Researcher: The surface this nanobody covers on a bacterial plasmid stabilization protein spans a helix rich in acidic residues, largely hydrophobic strands and nearby loops.

The target is: MKLQWAETAKNDLVAIREFIAEDNPEVAKSWIDRLRKKARDIVRQPLAGRRVPELSRDDIREVLERNYRIVYQVHSDIISILTVFESHRLLPVENISKP

The starting binder is: QVQLQESGGGLVQAGGSLRLSCAASERRFRFYPRGWFRQGPGKEREFAAAITWFGGTTYYADSVKGRFTISRDNDKNTVYLQMNSLKPDDTAVYYCAAGPFFLGEFISLPQLYYYWGQGTQVTVSS

Structure prediction before any mutation:
């Protein structure tokens, strides 16, 4: 399995770093490193992430790192990180019949 | 309380123009994709336009392409919808919406937008 980052996901990391750095520059770098590490760990168990509750797609999944969601797609032997964002959790992940 | 606030709606004759504004109250919205949806009388809410936070990439529904322009001013945390060559079919309540994430294939799905304004009425007379 190969890991790649969509351009949108790269830009999301830039935004997260800039947003955190406005208040805490040292924390911003540490957070980005955590998110990158969590994304790399997906390769070990690509199907362990949960379906994105807003979508009805088995090939688009997410993992959580505290309040951040890392959304990825599994296609063939490629894992693509599609987006990374701070979660606004309104709904239980597994109990939603329709988003 | 109010996270997104629309303004600029009103009554205009066909062929006219209006500019809608959507101001966001929290600085985090500067980093969210922003969009406009509309709901005409007796119709379902439909996608009109969206803009990414980074690079300013824009998306439009076919029904408004070439007539509407979405833009953003991050210093004011405000998104605009310039509506030109208005038609009676453009009559609707226009809602601004925001993030928190962008998936281009799904940009038109309202369930991916967590934050919504209260709406502003646009009425286009013949």
């Amino acid at each position: 399995m190969k890991l790649q980052w969509a351009e949108t996901a790269k830009n999301d990391l830039v935004a997260i770093r800039e947003f955190i750095a406005e208040d805490n520059p040292e924390v911003a770098k540490s957070w980005i490193d955590r998110l990158r590490k969590k994304a790399r760990d997906i390769v070990r168990q690509p199907l362990a992430g949960r379906r994105v509750p807003e979508l009805s797609r088995d090939d688009i999944r997410e993992v959580l790192e505290r309040n951040y969601r890392i959304v990825y797609q599994v296609h063939s032997d490629i894992i693509s990180i599609l987006t990374v964002f701070e979660s606004h959790r309104l709904l239980p992940v597994e109990n939603i019949s329709k988003p | 309380q109010v996270q997104l606030q629309e303004s600029g709606g009103g009554l205009v004759q066909a062929g006219g123009s209006l500019r809608l504004s959507c101001a966001a109250s929290e600085r985090r919205f500067r980093f969210y994709p922003r969009g406009w949806f509309r709901q005409g009388p007796g119709k379902e809410r439909e996608f009109a336009a969206a803009i990414t936070w980074f690079g300013g990439t824009t998306y439009y529904a076919d029904s408004v392409k070439g007539r509407f322009t979405i833009s953003r001013d991050n210093d004011k945390n405000t998104v605009y919808l310039q509506m030109n060559s208005l038609k009676p079919d453009d009559t609707a309540v226009y809602y601004c919406a925001a993030g928190p994430f962008f998936l281009g294939e799904f940009i038109s799905l309202p369930q991916l937008y967590y934050y919504w304004g209260q709406g502003t009425q646009v009425t286009v007379s013949s």

Modeller: Structures and binding effects alike are computed, and remain untested by experiment. Numbering is sequential along each chain, and mutations are always in the binder.

Researcher: The first candidate changes CDR3: Phe101 to Val and Leu109 to Val. Phe101 rests on target Thr83 and Phe85; Leu109 grazes target Leu55. Claim: it binds better. Agree or disagree?

Modeller: Disagree; predicted binding is worse, with no reliable pose. Valine may be too short at 101, though either mutation could be responsible.

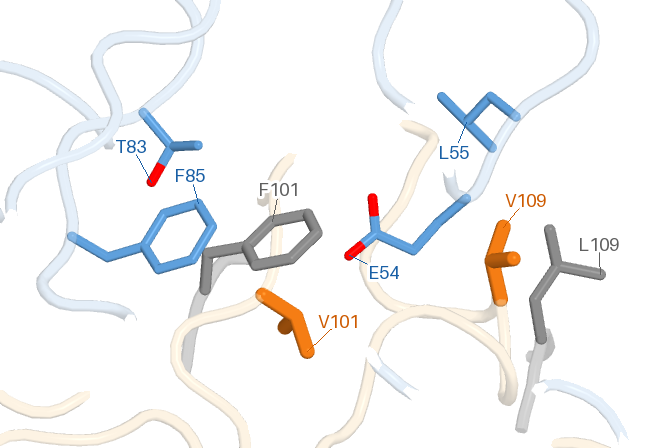
Phe101 to Val and Leu109 to Val near target Leu55, Thr83 and Phe85, with old side chains gray, new ones orange and target residues blue. Dashes in these pictures mark polar contacts in a single prediction; the discussion ignores those that don't recur across predictions.

Researcher: In CDR1, Arg28 touches target Phe19, and Phe31 covers target Ala15, Glu18 and Phe19. Does Arg28 to Gly with Phe31 to Leu enhance binding?

Modeller: No, predicted binding is diminished, and the placement is uncertain. Smaller residues probably cover the helix less well.

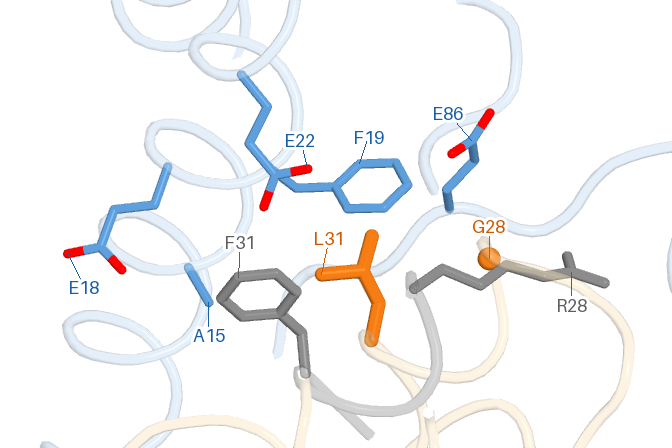
Arg28 to Gly and Phe31 to Leu near target Ala15, Glu18 and Phe19.

Researcher: Arg30 forms a salt bridge with target Glu22; Phe106 contacts target Leu55, Arg57 and Ile60. Does Arg30 to Asn with Phe106 to Leu strengthen or weaken binding?

Modeller: It is predicted to weaken it greatly. No dependable pose emerges; lost charge and lost aromatic surface may both contribute.

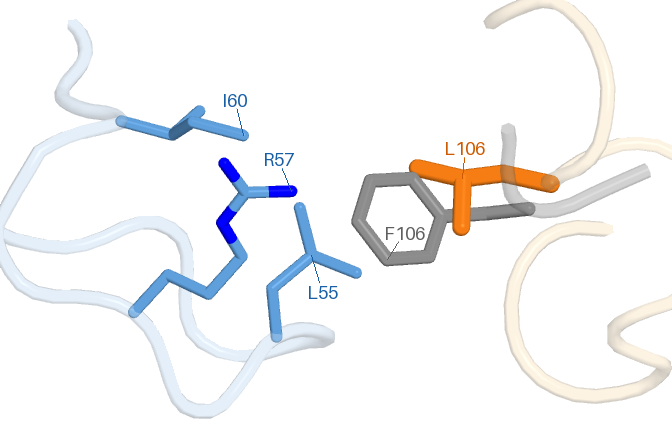
Phe106 to Leu near target Leu55, Arg57 and Ile60.

Researcher: Tell me whether Phe101 to Trp, over target Thr83 and Phe85, helps or harms.

Modeller: Neither, by prediction, so the starting design stays. Tryptophan reaches target Val52 but leaves Thr83, perhaps an even trade.

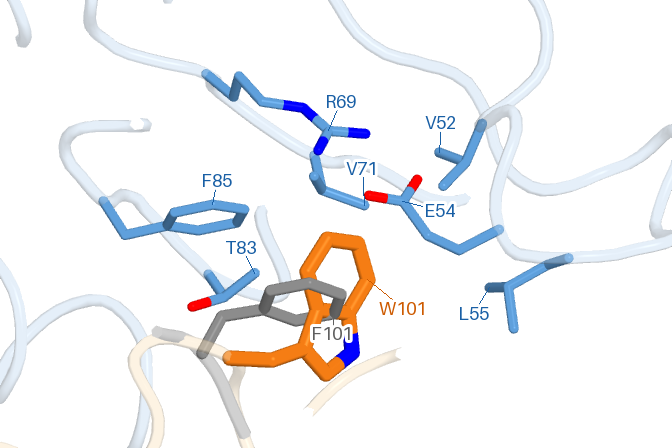
Phe101 to Trp near target Val52, Thr83 and Phe85.

Researcher: Leu103 touches target Leu82 and Thr83; Gly104 has no steady partner. Is Leu103 to His with Gly104 to Pro an improvement?

Modeller: Yes, a predicted improvement, and both carry forward. Both meet target Thr8, histidine keeps target Leu82, and the binder's Phe102 backbone gains a hydrogen bond to target Thr83. Proline may stiffen the loop, but neither mutation is isolated.

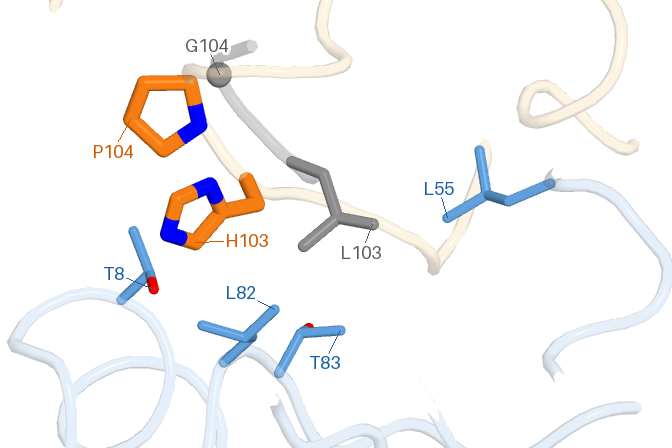
Leu103 to His and Gly104 to Pro near target Thr8, Leu82 and Thr83.

Researcher: Pro100 sits against target Phe85. Claim: Pro100 to Val beats the best design so far. Agree?

Modeller: Disagree; modelled binding is worse. Valine keeps that contact and its backbone bonds to target Thr83, but binder Phe102 loses its own bond there. Proline probably holds a more useful loop shape.

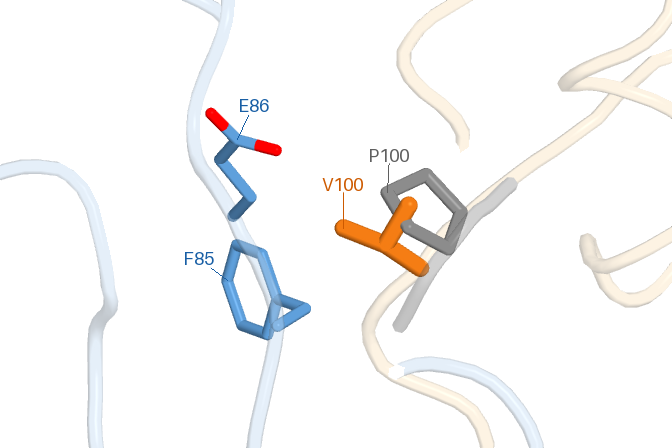
Pro100 to Val near target Phe85 and Glu86.

Researcher: Tyr114 hydrogen-bonds to target Glu54, Arg69 and Arg89 and touches Phe85; Tyr115 brushes target His88. Does Tyr114 to Pro with Tyr115 to His enhance binding?

Modeller: No, predicted binding falls sharply. Neither replacement holds a contact, and the binder shifts. Losing Tyr114's bonds is a plausible cause, though not separable from its neighbour's change.

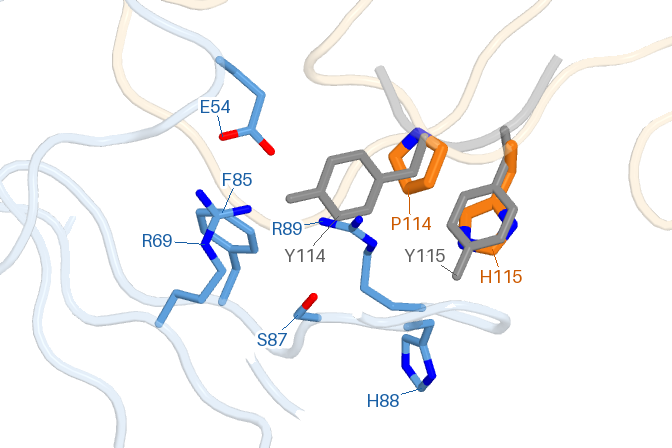
Tyr114 to Pro and Tyr115 to His near target Glu54, Arg69 and His88.

Researcher: Phe106 lies on target Leu55 and Ile60; Tyr113 makes no lasting contact. Does Phe106 to Asn with Tyr113 to Asn strengthen or weaken binding?

Modeller: It is predicted to weaken it severely, leaving no trustworthy pose. Polar asparagine probably suits that hydrophobic patch poorly, and Tyr113 might support the loop.

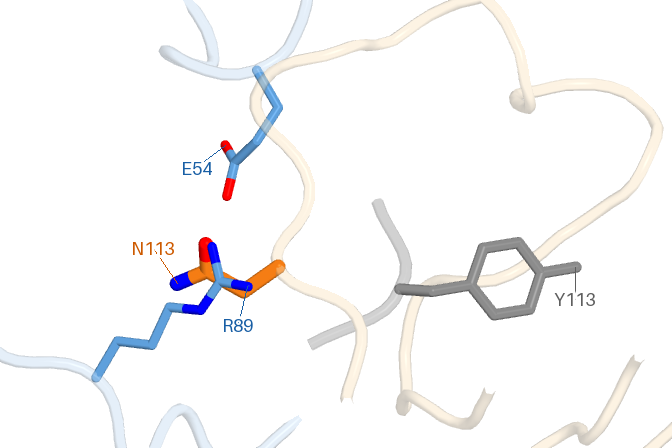
Tyr113 to Asn, laid onto the earlier design's pose, near target Glu54 and Arg89.

Researcher: Phe102 touches target Thr8, and its backbone bonds to Thr83. Does Phe102 to Ser help or harm?

Modeller: It helps in the model, and is kept. Serine retains both contacts and adds a hydrogen bond to target Asp12, suggesting this spot suits a small polar group.

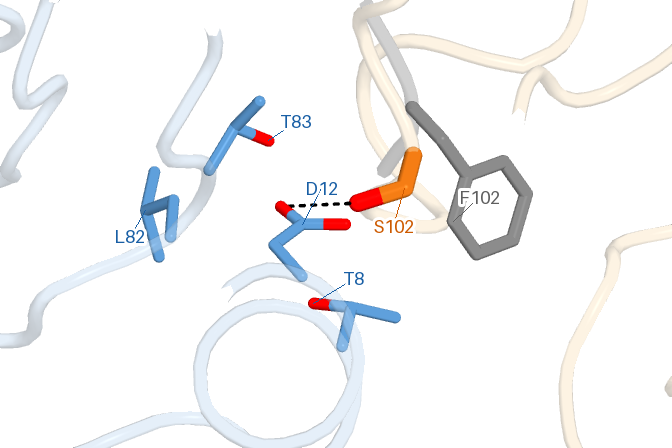
Phe102 to Ser near target Thr8, Asp12 and Thr83.

Researcher: Tyr32 only skims target Glu86. Is Tyr32 to Ile an improvement?

Modeller: No; predicted binding is neither better nor worse, so tyrosine stays. Isoleucine meets target Leu90, and binder Tyr115 bonds to the nearby target backbone, apparently to little net effect.

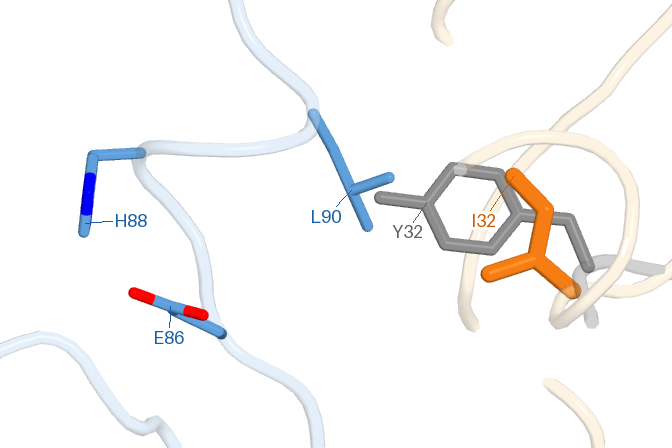
Tyr32 to Ile near target Glu86 and Leu90.

Researcher: His103 leans on target Leu82. Claim: His103 to Trp binds better. Agree?

Modeller: Disagree; it is predicted to bind far worse. Tryptophan adds target Ala6 and Thr8, while binder Phe106 loses target Val71. The contacts don't explain so large a drop.

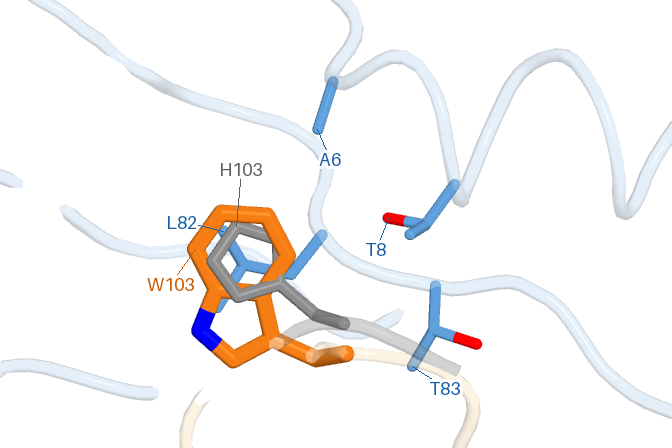
His103 to Trp near target Ala6, Thr8 and Leu82.

Researcher: Tyr115 now lacks a steady partner. Does Tyr115 to Asn enhance binding?

Modeller: No, predicted binding is essentially unaltered, and tyrosine remains. Asparagine scarcely reaches target Leu91, so the position seems peripheral.

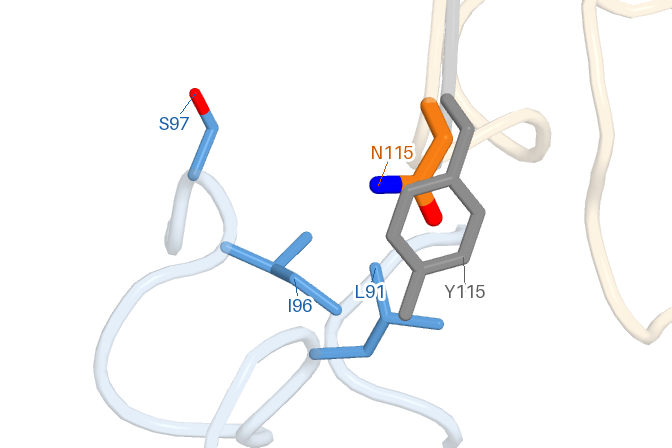
Tyr115 to Asn near target Leu91.

Researcher: Phe31 covers target Ala15, Glu18 and Phe19; Phe101 now contacts target Val52, Glu54 and Phe85. Does Phe31 to Tyr with Phe101 to Trp strengthen or weaken binding?

Modeller: It is predicted to strengthen it, giving a new best design so far. Tyrosine keeps the ring's contacts and hydrogen-bonds to target Glu22. Tryptophan spans target Val52, Leu55, Val71, Thr83 and Phe85. Its earlier neutral result points toward tyrosine, but the surrounding loop has changed, so either may contribute.

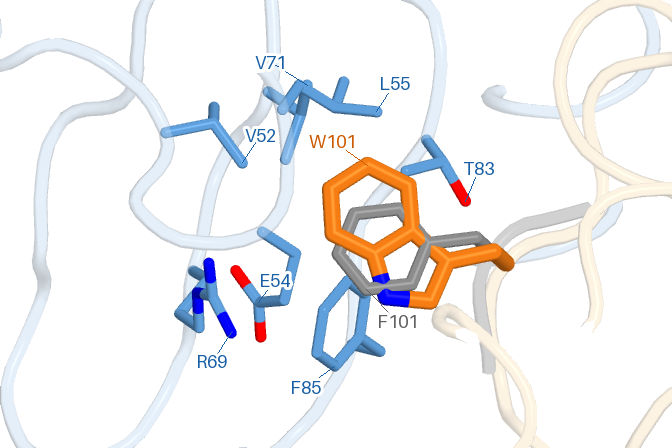
Phe101 to Trp near target Val52, Leu55, Val71 and Phe85.

Researcher: In CDR2, Phe54 touches target Asn11 and Val14. Ser102 bonds to target Asp12 and Thr83. Does Phe54 to His with Ser102 to Glu help or harm?

Modeller: It harms predicted binding badly. Histidine loses target Val14, and glutamate gives up serine's bonds while bringing negative charge beside target Asp12. Repulsion likely plays a part.

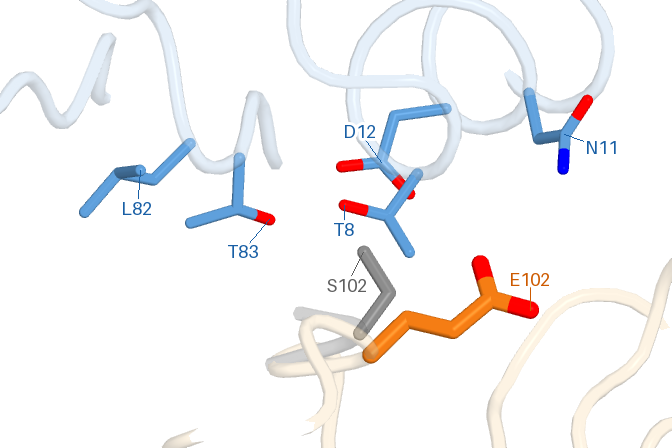
Ser102 to Glu near target Thr8 and Asp12.

Researcher: Tyr31 covers the target helix from Ala15 to Glu22. Is Tyr31 to Gly an improvement?

Modeller: No, a predicted regression. Glycine merely grazes target Ala15, and binder Trp53 loses target Val14 and Ala15. The ring probably supports its neighbours as well as covering the helix.

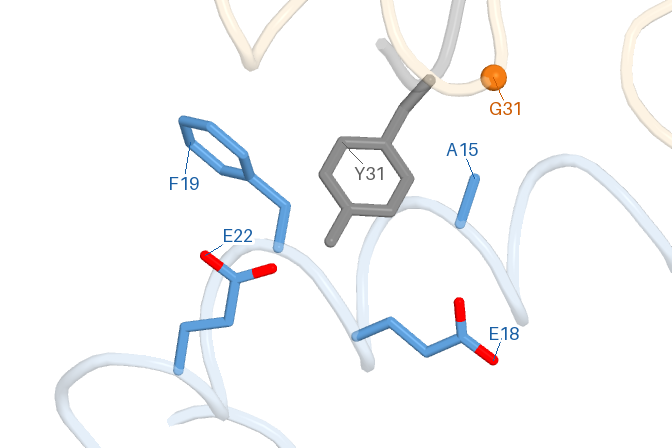
Tyr31 to Gly near target Ala15, Phe19 and Glu22.

Researcher: Arg27 lies against target Phe19, bonds to its backbone and forms salt bridges with target Glu22 and Asp23. Claim: Arg27 to Asn binds better. Agree?

Modeller: Disagree; computed binding is worse. Only a faint touch on target Phe19 survives, presumably because asparagine lacks arginine's reach and charge.

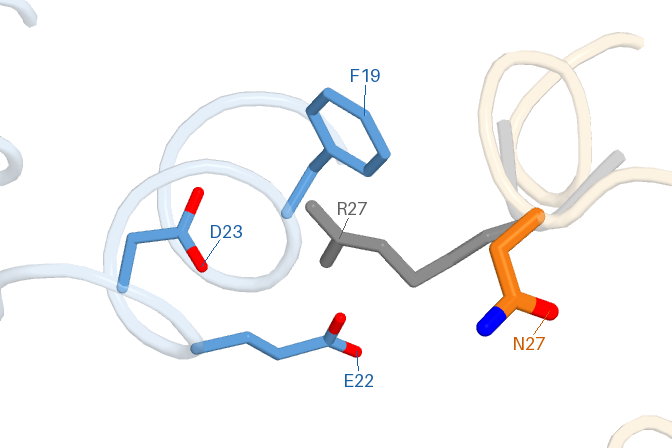
Arg27 to Asn near target Phe19, Glu22 and Asp23.

Researcher: Ser102 bonds to target Asp12 and Thr83; Leu112 contacts target Glu54 and Leu55. Does Ser102 to Arg with Leu112 to Tyr enhance binding?

Modeller: No, predicted binding is greatly diminished. Arginine forms a salt bridge with target Asp12 and tyrosine keeps leucine's partners, but binder Trp101 and Phe106 lose hydrophobic contacts. Added bulk at either position may displace the loop.

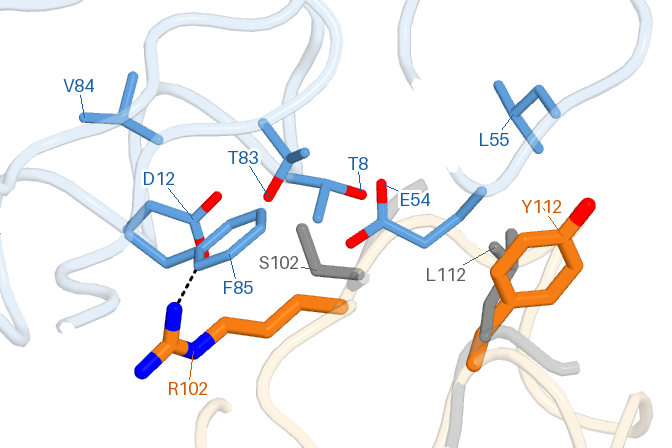
Ser102 to Arg and Leu112 to Tyr near target Asp12, Glu54 and Leu55.

Researcher: Arg27 pairs with target Glu22 and Asp23, and Arg30 with target Glu22. Does Arg27 to Pro with Arg30 to Ala strengthen or weaken binding?

Modeller: It is predicted to weaken it. Those salt bridges disappear, again suggesting that this acidic patch favors positive partners.

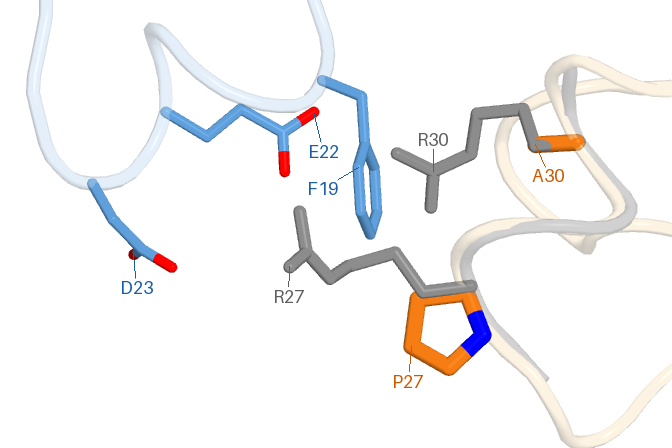
Arg27 to Pro and Arg30 to Ala near target Glu22 and Asp23.

Researcher: Which design is best overall?

Modeller: The one carrying Phe31 to Tyr, Phe101 to Trp, Phe102 to Ser, Leu103 to His and Gly104 to Pro. It is predicted to bind far better than the start, with a confidently modelled interface.

Its sequence is: QVQLQESGGGLVQAGGSLRLSCAASERRFRYYPRGWFRQGPGKEREFAAAITWFGGTTYYADSVKGRFTISRDNDKNTVYLQMNSLKPDDTAVYYCAAGPWSHPEFISLPQLYYYWGQGTQVTVSS

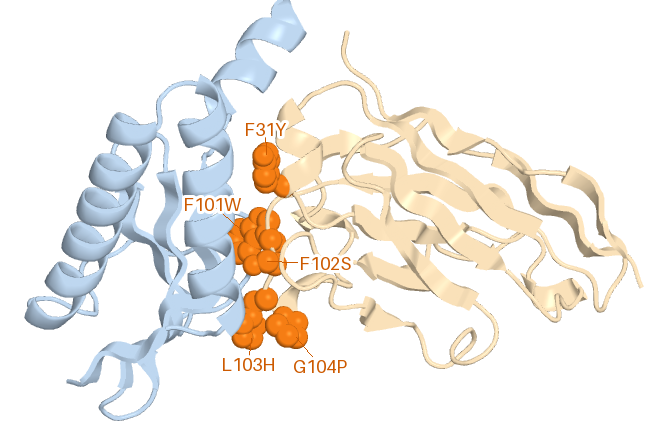
The final complex, with the target pale blue, the binder pale orange and changed side chains as orange spheres.

Researcher: What does this target want from a binder?

Modeller: Along the target helix, the predictions favor arginines at binder positions 27 and 30 facing the acidic patch, and an aromatic ring at 31, where tyrosine also bonds to target Glu22. Binder Trp53 and Phe54 extend that cover.

Across the strands and loops, they favor aromatics at 101 and 106 on the hydrophobic surface, and tyrosine at 114 bonding to target Glu54 and Arg69. CDR3 fares best with proline at 100, small polar serine at 102 beside target Asp12, and the His103 and Pro104 pair.

They argue against shrinking the contacting aromatics, removing those arginines, or placing tryptophan at 103. On paired mutations only, they also disfavor long charged residues of either sign at 102.